Student: The target is an IPExxxVDY family protein from Bacteroidota, possibly one domain of it: MKTKKIKYEAEYNFKLIGISSSEDDYRLSWKLGKIFKAEFIKQEDIEIKDNKYTETQKFVSYKCQPSNLSLNLRLVVNKTNIGYIVDELKNIDYFLQVFDSHDDAYLEKIISEIKAISSVSAVFNLDLSRIKSKEKLLF

The starting minibinder is: MKKFKKAFKKYYNKVKSELRKAVWKVQELMFNNPDDKEKMKKYEEELEFLFGQLDELDAKYKEVMALQ

A model of the two together, with the target as the first chain:
Amino acid sequence: MKTKKIKYEAEYNFKLIGISSSEDDYRLSWKLGKIFKAEFIKQEDIEIKDNKYTETQKFVSYKCQPSNLSLNLRLVVNKTNIGYIVDELKNIDYFLQVFDSHDDAYLEKIISEIKAISSVSAVFNLDLSRIKSKEKLLF
Amino acid sequence: MKKFKKAFKKYYNKVKSELRKAVWKVQELMFNNPDDKEKMKKYEEELEFLFGQLDELDAKYKEVMALQ
């Protein structure tokens, strides 16, 4: 179906940053807010129903829209006590989705700033084409 | 000791949940008042206080869970 294929490609129009950190979600979101000079606001949990589990999985989510940067950001926890959003990326604790991003130089700048957070052990510019279950990142 | 650790974990989870909700409430207040310097100063002080309480709670949790 031509329309279905075009819709899926448009839905992946975001950059994906993976963050490895033992920091709690409320702390990381606060520290990220300092980088973007805007508040990360807690959203309702993202609910994912997986046939392998009787319980719906709930993942913590934040949104940030820094007016001075014309960006839309979403921070999502990858791990719960029962599972992961993206099972093949168990070393990733948080996903930061960057919508309406400008260019690669800006992305490299924010990655460098996130790496400077002392409680962050690694930051990845993730290639969506290399993620098998990337459809699970469409919220 | 097993029973005590179980009861403390229940207490810890409850208090941490309440403190996290308080953090989120203050963050929303900051979002709604970005240009009010006096309120923003108060909200940042409240966040620092709440973070301190969370740190103390986490430290106590580690101490209790390390008991033999």

Tutor: Every structure and outcome here is computed, and none has been confirmed by experiment.

Student: What does Glu28→Val do in the binder's first helix?

Tutor: Glu28 only grazes the target's Ile41. The variant ranks worse than the start, which remains the running best. Valine does settle against Ile41, a reasonable hydrophobic pairing, so the contacts don't explain the loss.

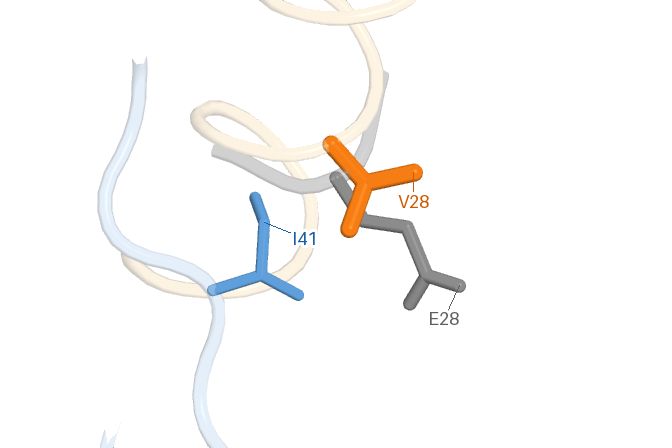
Glu28→Val beside the target's Ile41, with the old side chain gray, the new one orange and target residues blue. Each close-up shows one of several predicted models, with close polar atoms joined by dashes; the discussion ignores those that don't recur across predictions.

Student: What about Glu28→Val together with Phe31→Ala?

Tutor: The binder's Phe31 rests on the target's Glu39 and Ile41, next to that light contact from Glu28. The pair is a predicted gain and becomes the running best. Val28 meets Ile41, and Ala31 still reaches both Glu39 and Ile41. Since valine alone loses ground, removing the ring makes the difference here, perhaps by letting the helix sit more comfortably against this target loop. That doesn't tell us how alanine would fare without valine.

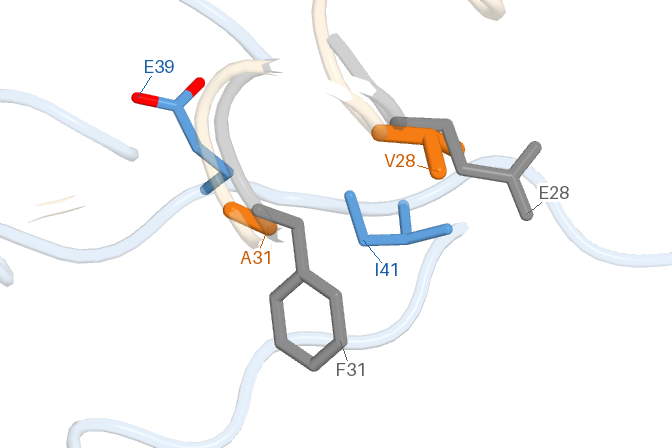
Phe31→Ala and Glu28→Val with the target's Glu39 and Ile41.

Student: Building on that pair, how do Val28→Gly and Leu54→Arg fare?

Tutor: Val28 lies against the target's Ile41, and Leu54, in the binder's second helix, against the target's Tyr26. The result is a large predicted loss. Gly28 has no lasting contact. Arg54 trades the Tyr26 packing for a salt bridge to the target's Asp24, while the binder's Lys16 and Glu44 lose their bridges to the target's Asp24 and Lys34. Lost hydrophobic packing is a plausible cause, and glycine may also loosen the helix, but the mutations can't be judged separately.

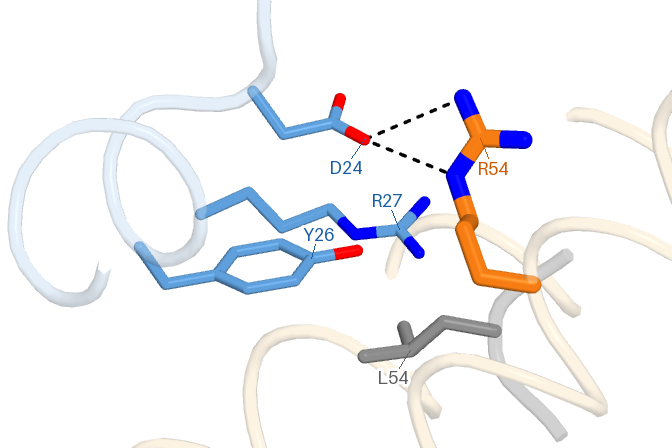
Leu54→Arg with the target's Asp24, Tyr26 and Arg27.

Student: And Leu54→Tyr by itself?

Tutor: This again replaces the leucine that leans on the target's Tyr26. It ranks far below the running best. No reliable binding arrangement emerges, so there are no new contacts to describe. A long, rigid ring with a polar tip may not fit where the more compact leucine does.

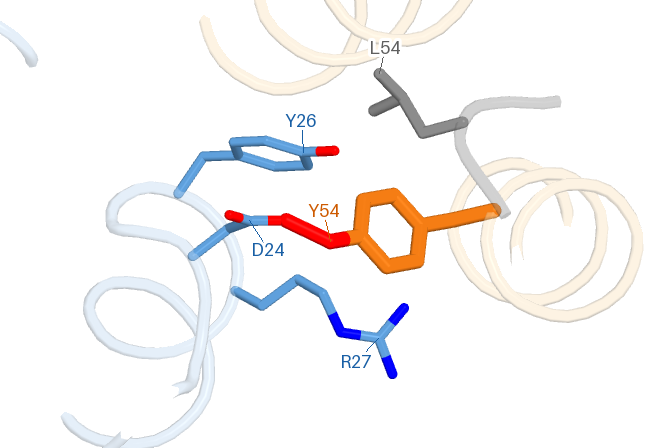
Leu54→Tyr with the target's Asp24, Tyr26 and Arg27.

Student: What happens with Trp24→Gln and Ala31→Arg?

Tutor: The binder's Trp24 lies against the target's Lys42 and Tyr62 and hydrogen-bonds to that tyrosine, while Ala31 touches the target's Glu39 and Ile41. Together the mutations are predicted to diminish binding sharply. Gln24 merely brushes Lys42. Arg31 forms a salt bridge with Glu39, but the binder's Val28 leaves Ile41, and its Arg20 comes near the like-charged Lys42. The new bridge seems a poor exchange for the lost packing, though either mutation could be responsible.

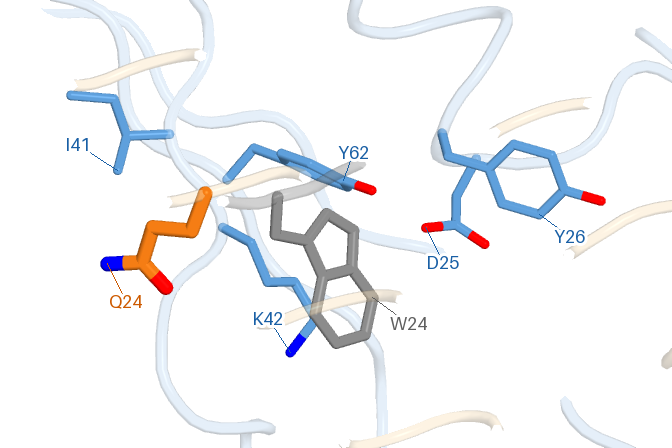
Trp24→Gln with the target's Asp25, Tyr26, Ile41, Lys42 and Tyr62.

Student: How about Leu47→Val in the second helix?

Tutor: Leu47 sits against the target's Trp30. This variant ranks higher and takes over as the running best, keeping Val28 and Ala31. Val47 retains the contact, and the binder's Gln27, Met30 and Glu44 now pack against that tryptophan as well. The shorter side chain probably lets the ring nestle between the helices while still offering it a hydrophobic surface.

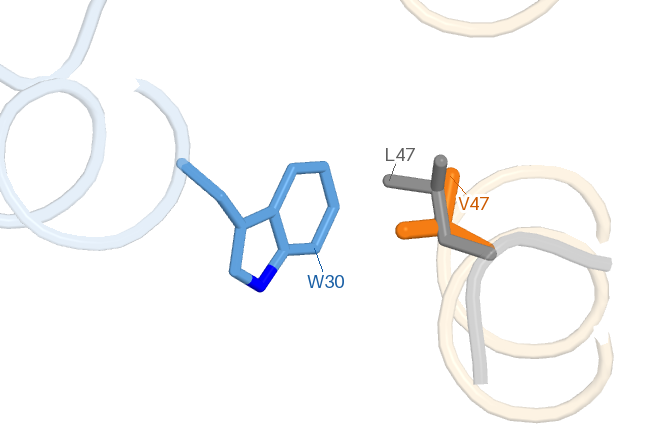
Leu47→Val beside the target's Trp30.

Student: With Val47 in place, what do Asn32→Glu and Glu48→Met do?

Tutor: The binder's Asn32 has no consistent partner on the target, and its Glu48 only skims the target's Trp30. The ranking is about unchanged, so neither mutation is kept. Glu32 finds no partner either, and Met48 stays at the edge of Trp30. Both positions appear too peripheral for these changes to matter.

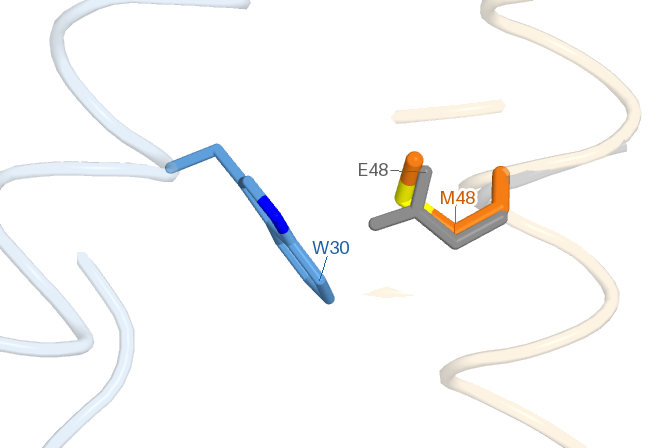
Glu48→Met near the target's Trp30.

Student: What if we take Ala31→Ser?

Tutor: Ala31 is in contact with the target's Glu39 and Ile41. There is no clear predicted gain or loss, and alanine stays. Serine keeps the Glu39 contact but gives up Ile41. That suggests small size matters more here than a strictly nonpolar side chain.

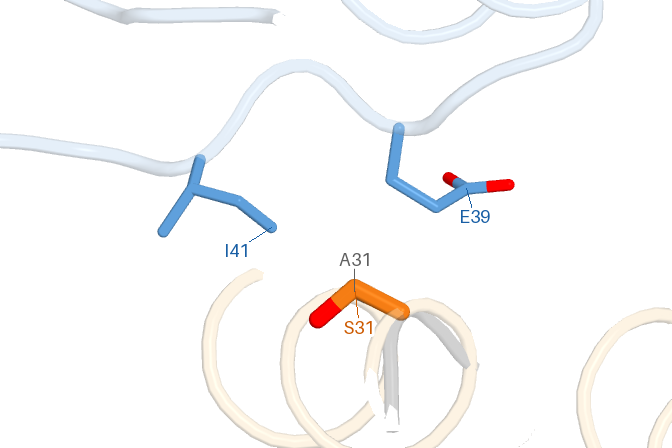
Ala31→Ser with the target's Glu39 and Ile41.

Student: And Trp24→Val?

Tutor: That removes the ring that covers the target's Lys42 and hydrogen-bonds to its Tyr62. The mutation is predicted to diminish binding. Valine still touches Lys42 but loses Tyr62, and the binder's Lys16 comes away from the target's Asp24 and Tyr26. A new hydrogen bond from the binder's Gln27 to the target's Glu39 doesn't compensate. Like glutamine earlier, valine probably lacks the reach and broad face that this site needs.

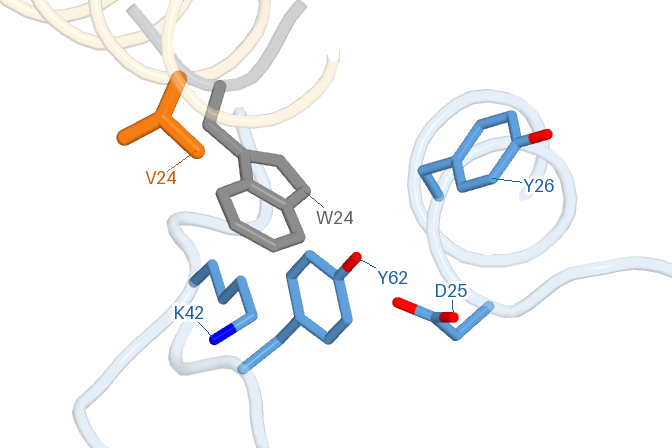
Trp24→Val with the target's Asp25, Tyr26, Lys42 and Tyr62.

Student: Where do Gln27→Tyr and Gln68→Asn lead?

Tutor: The binder's Gln27 lies along the target's Trp30, whereas Gln68, at the chain's end, makes no regular contact. The variant ranks far worse, and its placement on the target is uncertain. Crowding by tyrosine is the likelier cause, given its position in the interface, but this pair doesn't isolate it.

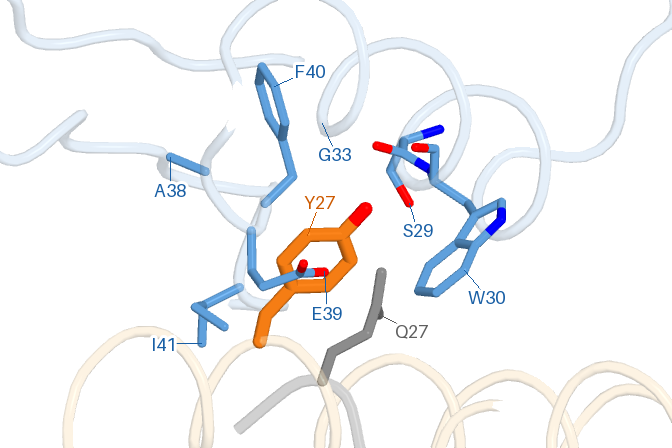
Gln27→Tyr laid onto the earlier design's pose, with the target's Ser29, Trp30, Gly33, Ala38, Glu39, Phe40 and Ile41.

Student: What about Met30→Ile with Asp35→Asn?

Tutor: The binder's Met30 touches the target's Trp30 and Glu39, and its Asp35 sits in a loop with no stable target contact. This ranks about level with the running best, which stands. Ile30 keeps methionine's partners, Asn35 remains unengaged, and the binder's Gln27 adds a hydrogen bond to the target's Ser29. Another hydrophobic side chain of similar size can apparently do methionine's job.

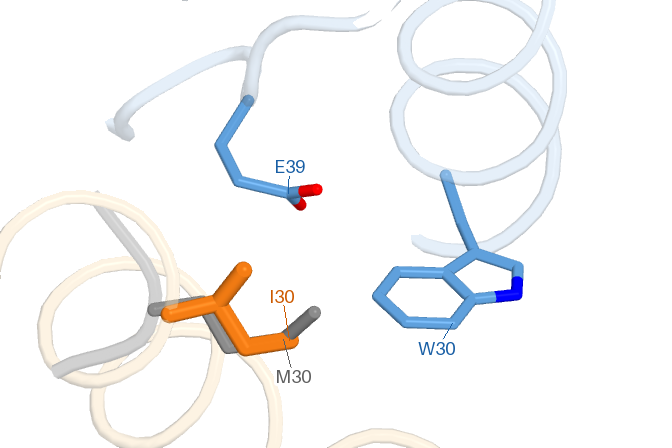
Met30→Ile with the target's Trp30 and Glu39.

Student: How does Gln27→Asp come out?

Tutor: It replaces the glutamine flanking the target's Trp30, and brings a large predicted loss. The binder has no dependable placement, so the reason is an inference. Aspartate is shorter and would put a negative charge in a partly enclosed spot near the target's Glu39, which may suit a neutral amide much better.

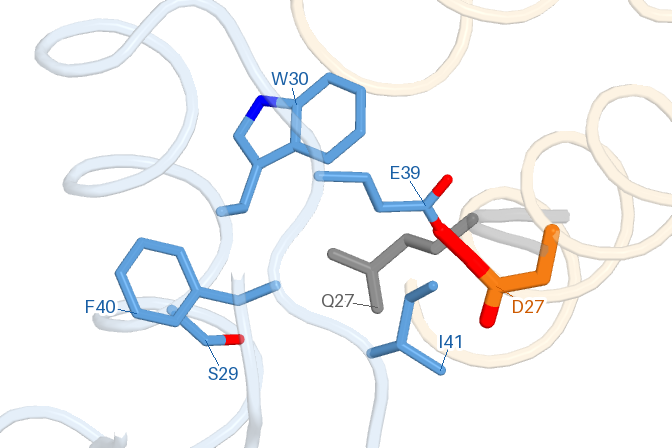
Gln27→Asp with the target's Ser29, Trp30, Glu39, Phe40 and Ile41.

Student: And Phe51→Asn, in the second helix?

Tutor: Phe51 fits against the target's Tyr26, Arg27 and Trp30, with a backbone hydrogen bond to that arginine. The variant ranks much lower, and no convincing complex is predicted. A small polar side chain presumably can't replace a ring that spans this aromatic patch, and asparagine is also less suited to a helix.

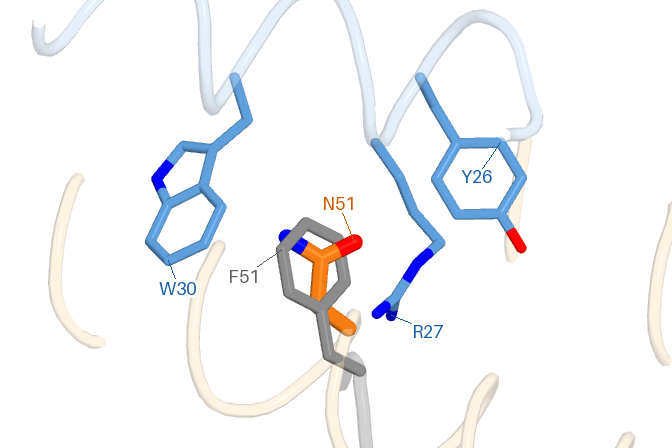
Phe51→Asn with the target's Tyr26, Arg27 and Trp30.

Student: What does Gln27→Tyr do alongside Glu48→Met?

Tutor: Gln27 packs against the target's Trp30, which Glu48 hardly reaches. The combination is predicted to diminish binding greatly and leaves the binder's position unresolved. Met48 was tolerated alongside Glu32, so suspicion falls on the tyrosine.

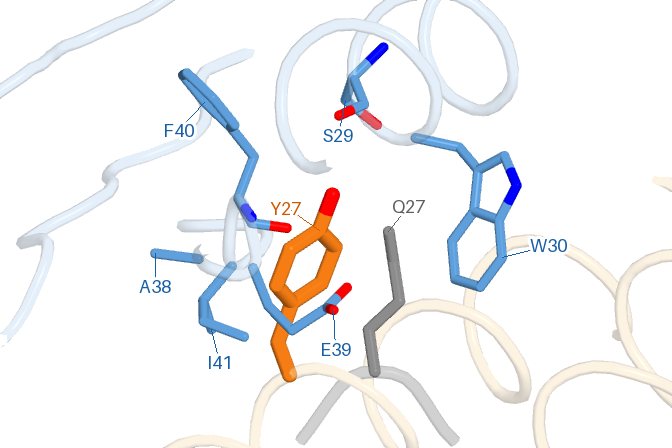
Gln27→Tyr laid onto the earlier design's pose, with the target's Ser29, Trp30, Ala38, Glu39, Phe40 and Ile41.

Student: And Val26→Leu with Gln27→Tyr?

Tutor: The binder's Val26 has no persistent target contact, unlike its neighbor Gln27 on the target's Trp30. Here too the predicted loss is large, with no trustworthy arrangement to inspect. Tyrosine has now accompanied the same drop with three different companion mutations, suggesting that its ring doesn't fit. Leucine's own effect is unknown.

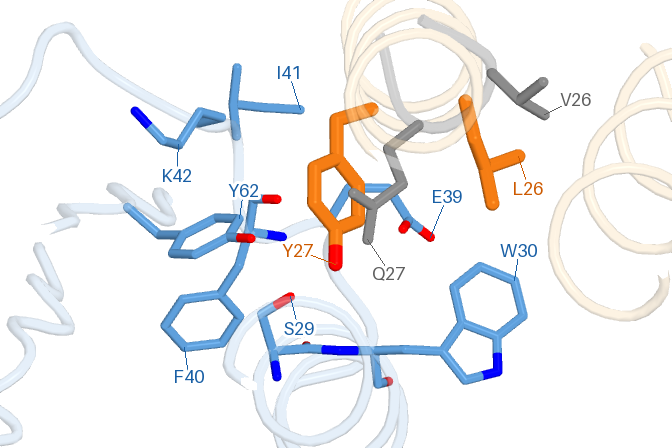
Gln27→Tyr and Val26→Leu laid onto the earlier design's pose, with the target's Ser29, Trp30, Glu39, Phe40, Ile41, Lys42 and Tyr62.

Student: What does Glu48→Met do alone?

Tutor: Glu48 sits at the fringe of the target's Trp30. The variant ranks about the same and isn't carried forward. Methionine makes equally slight contact, so its hydrophobicity probably has little to work with. This also points to Tyr27 as the source of the loss when those mutations are paired.

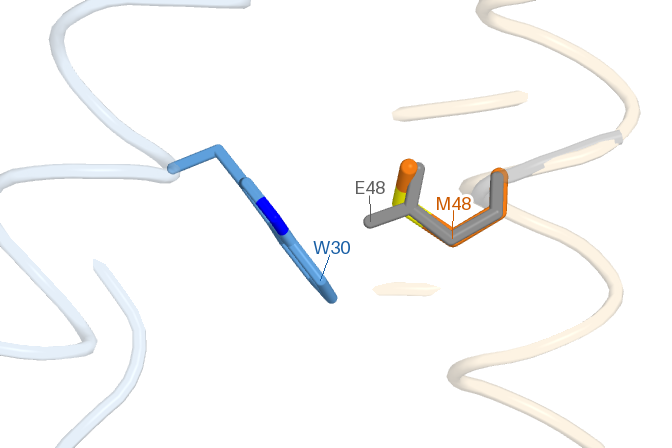
Glu48→Met beside the target's Trp30.

Student: Which design is best overall?

Tutor: The one carrying Glu28→Val, Phe31→Ala and Leu47→Val. It ranks far better than the start, and its interface is predicted with confidence. Its sequence is: MKKFKKAFKKYYNKVKSELRKAVWKVQVLMANNPDDKEKMKKYEEEVEFLFGQLDELDAKYKEVMALQ

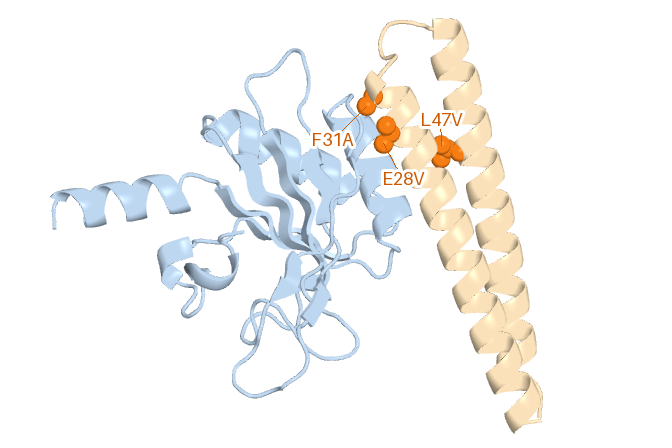
The whole final complex, with the target pale blue, the binder pale orange and side chains that differ from the start as orange spheres.

Student: So what does this target want from a binder?

Tutor: The predictions favor close packing around the target's Tyr26 and Trp30. On the binder, that means an aromatic Phe51, a moderately sized hydrophobic Leu54, a compact Val47, methionine or isoleucine at 30, and a neutral, slender Gln27. They also favor the binder's large Trp24 against the target's Lys42 and Tyr62, and a small alanine or serine at 31, with Val28 beside it on the target's Ile41.

Modelled salt bridges surround this core, joining the binder's Lys16, Arg20, Glu44 and Asp55 to the target's Asp24, Asp25, Lys34 and Arg27, respectively, though no variant mutates those binder residues.

The predictions argue against tyrosine or aspartate at binder position 27, tyrosine at 54, and shrinking the rings at 24 or 51. Variants that gain an arginine salt bridge while giving up packing also rank far lower, so the safer course is to preserve the aromatic anchors and adjust side-chain size around them.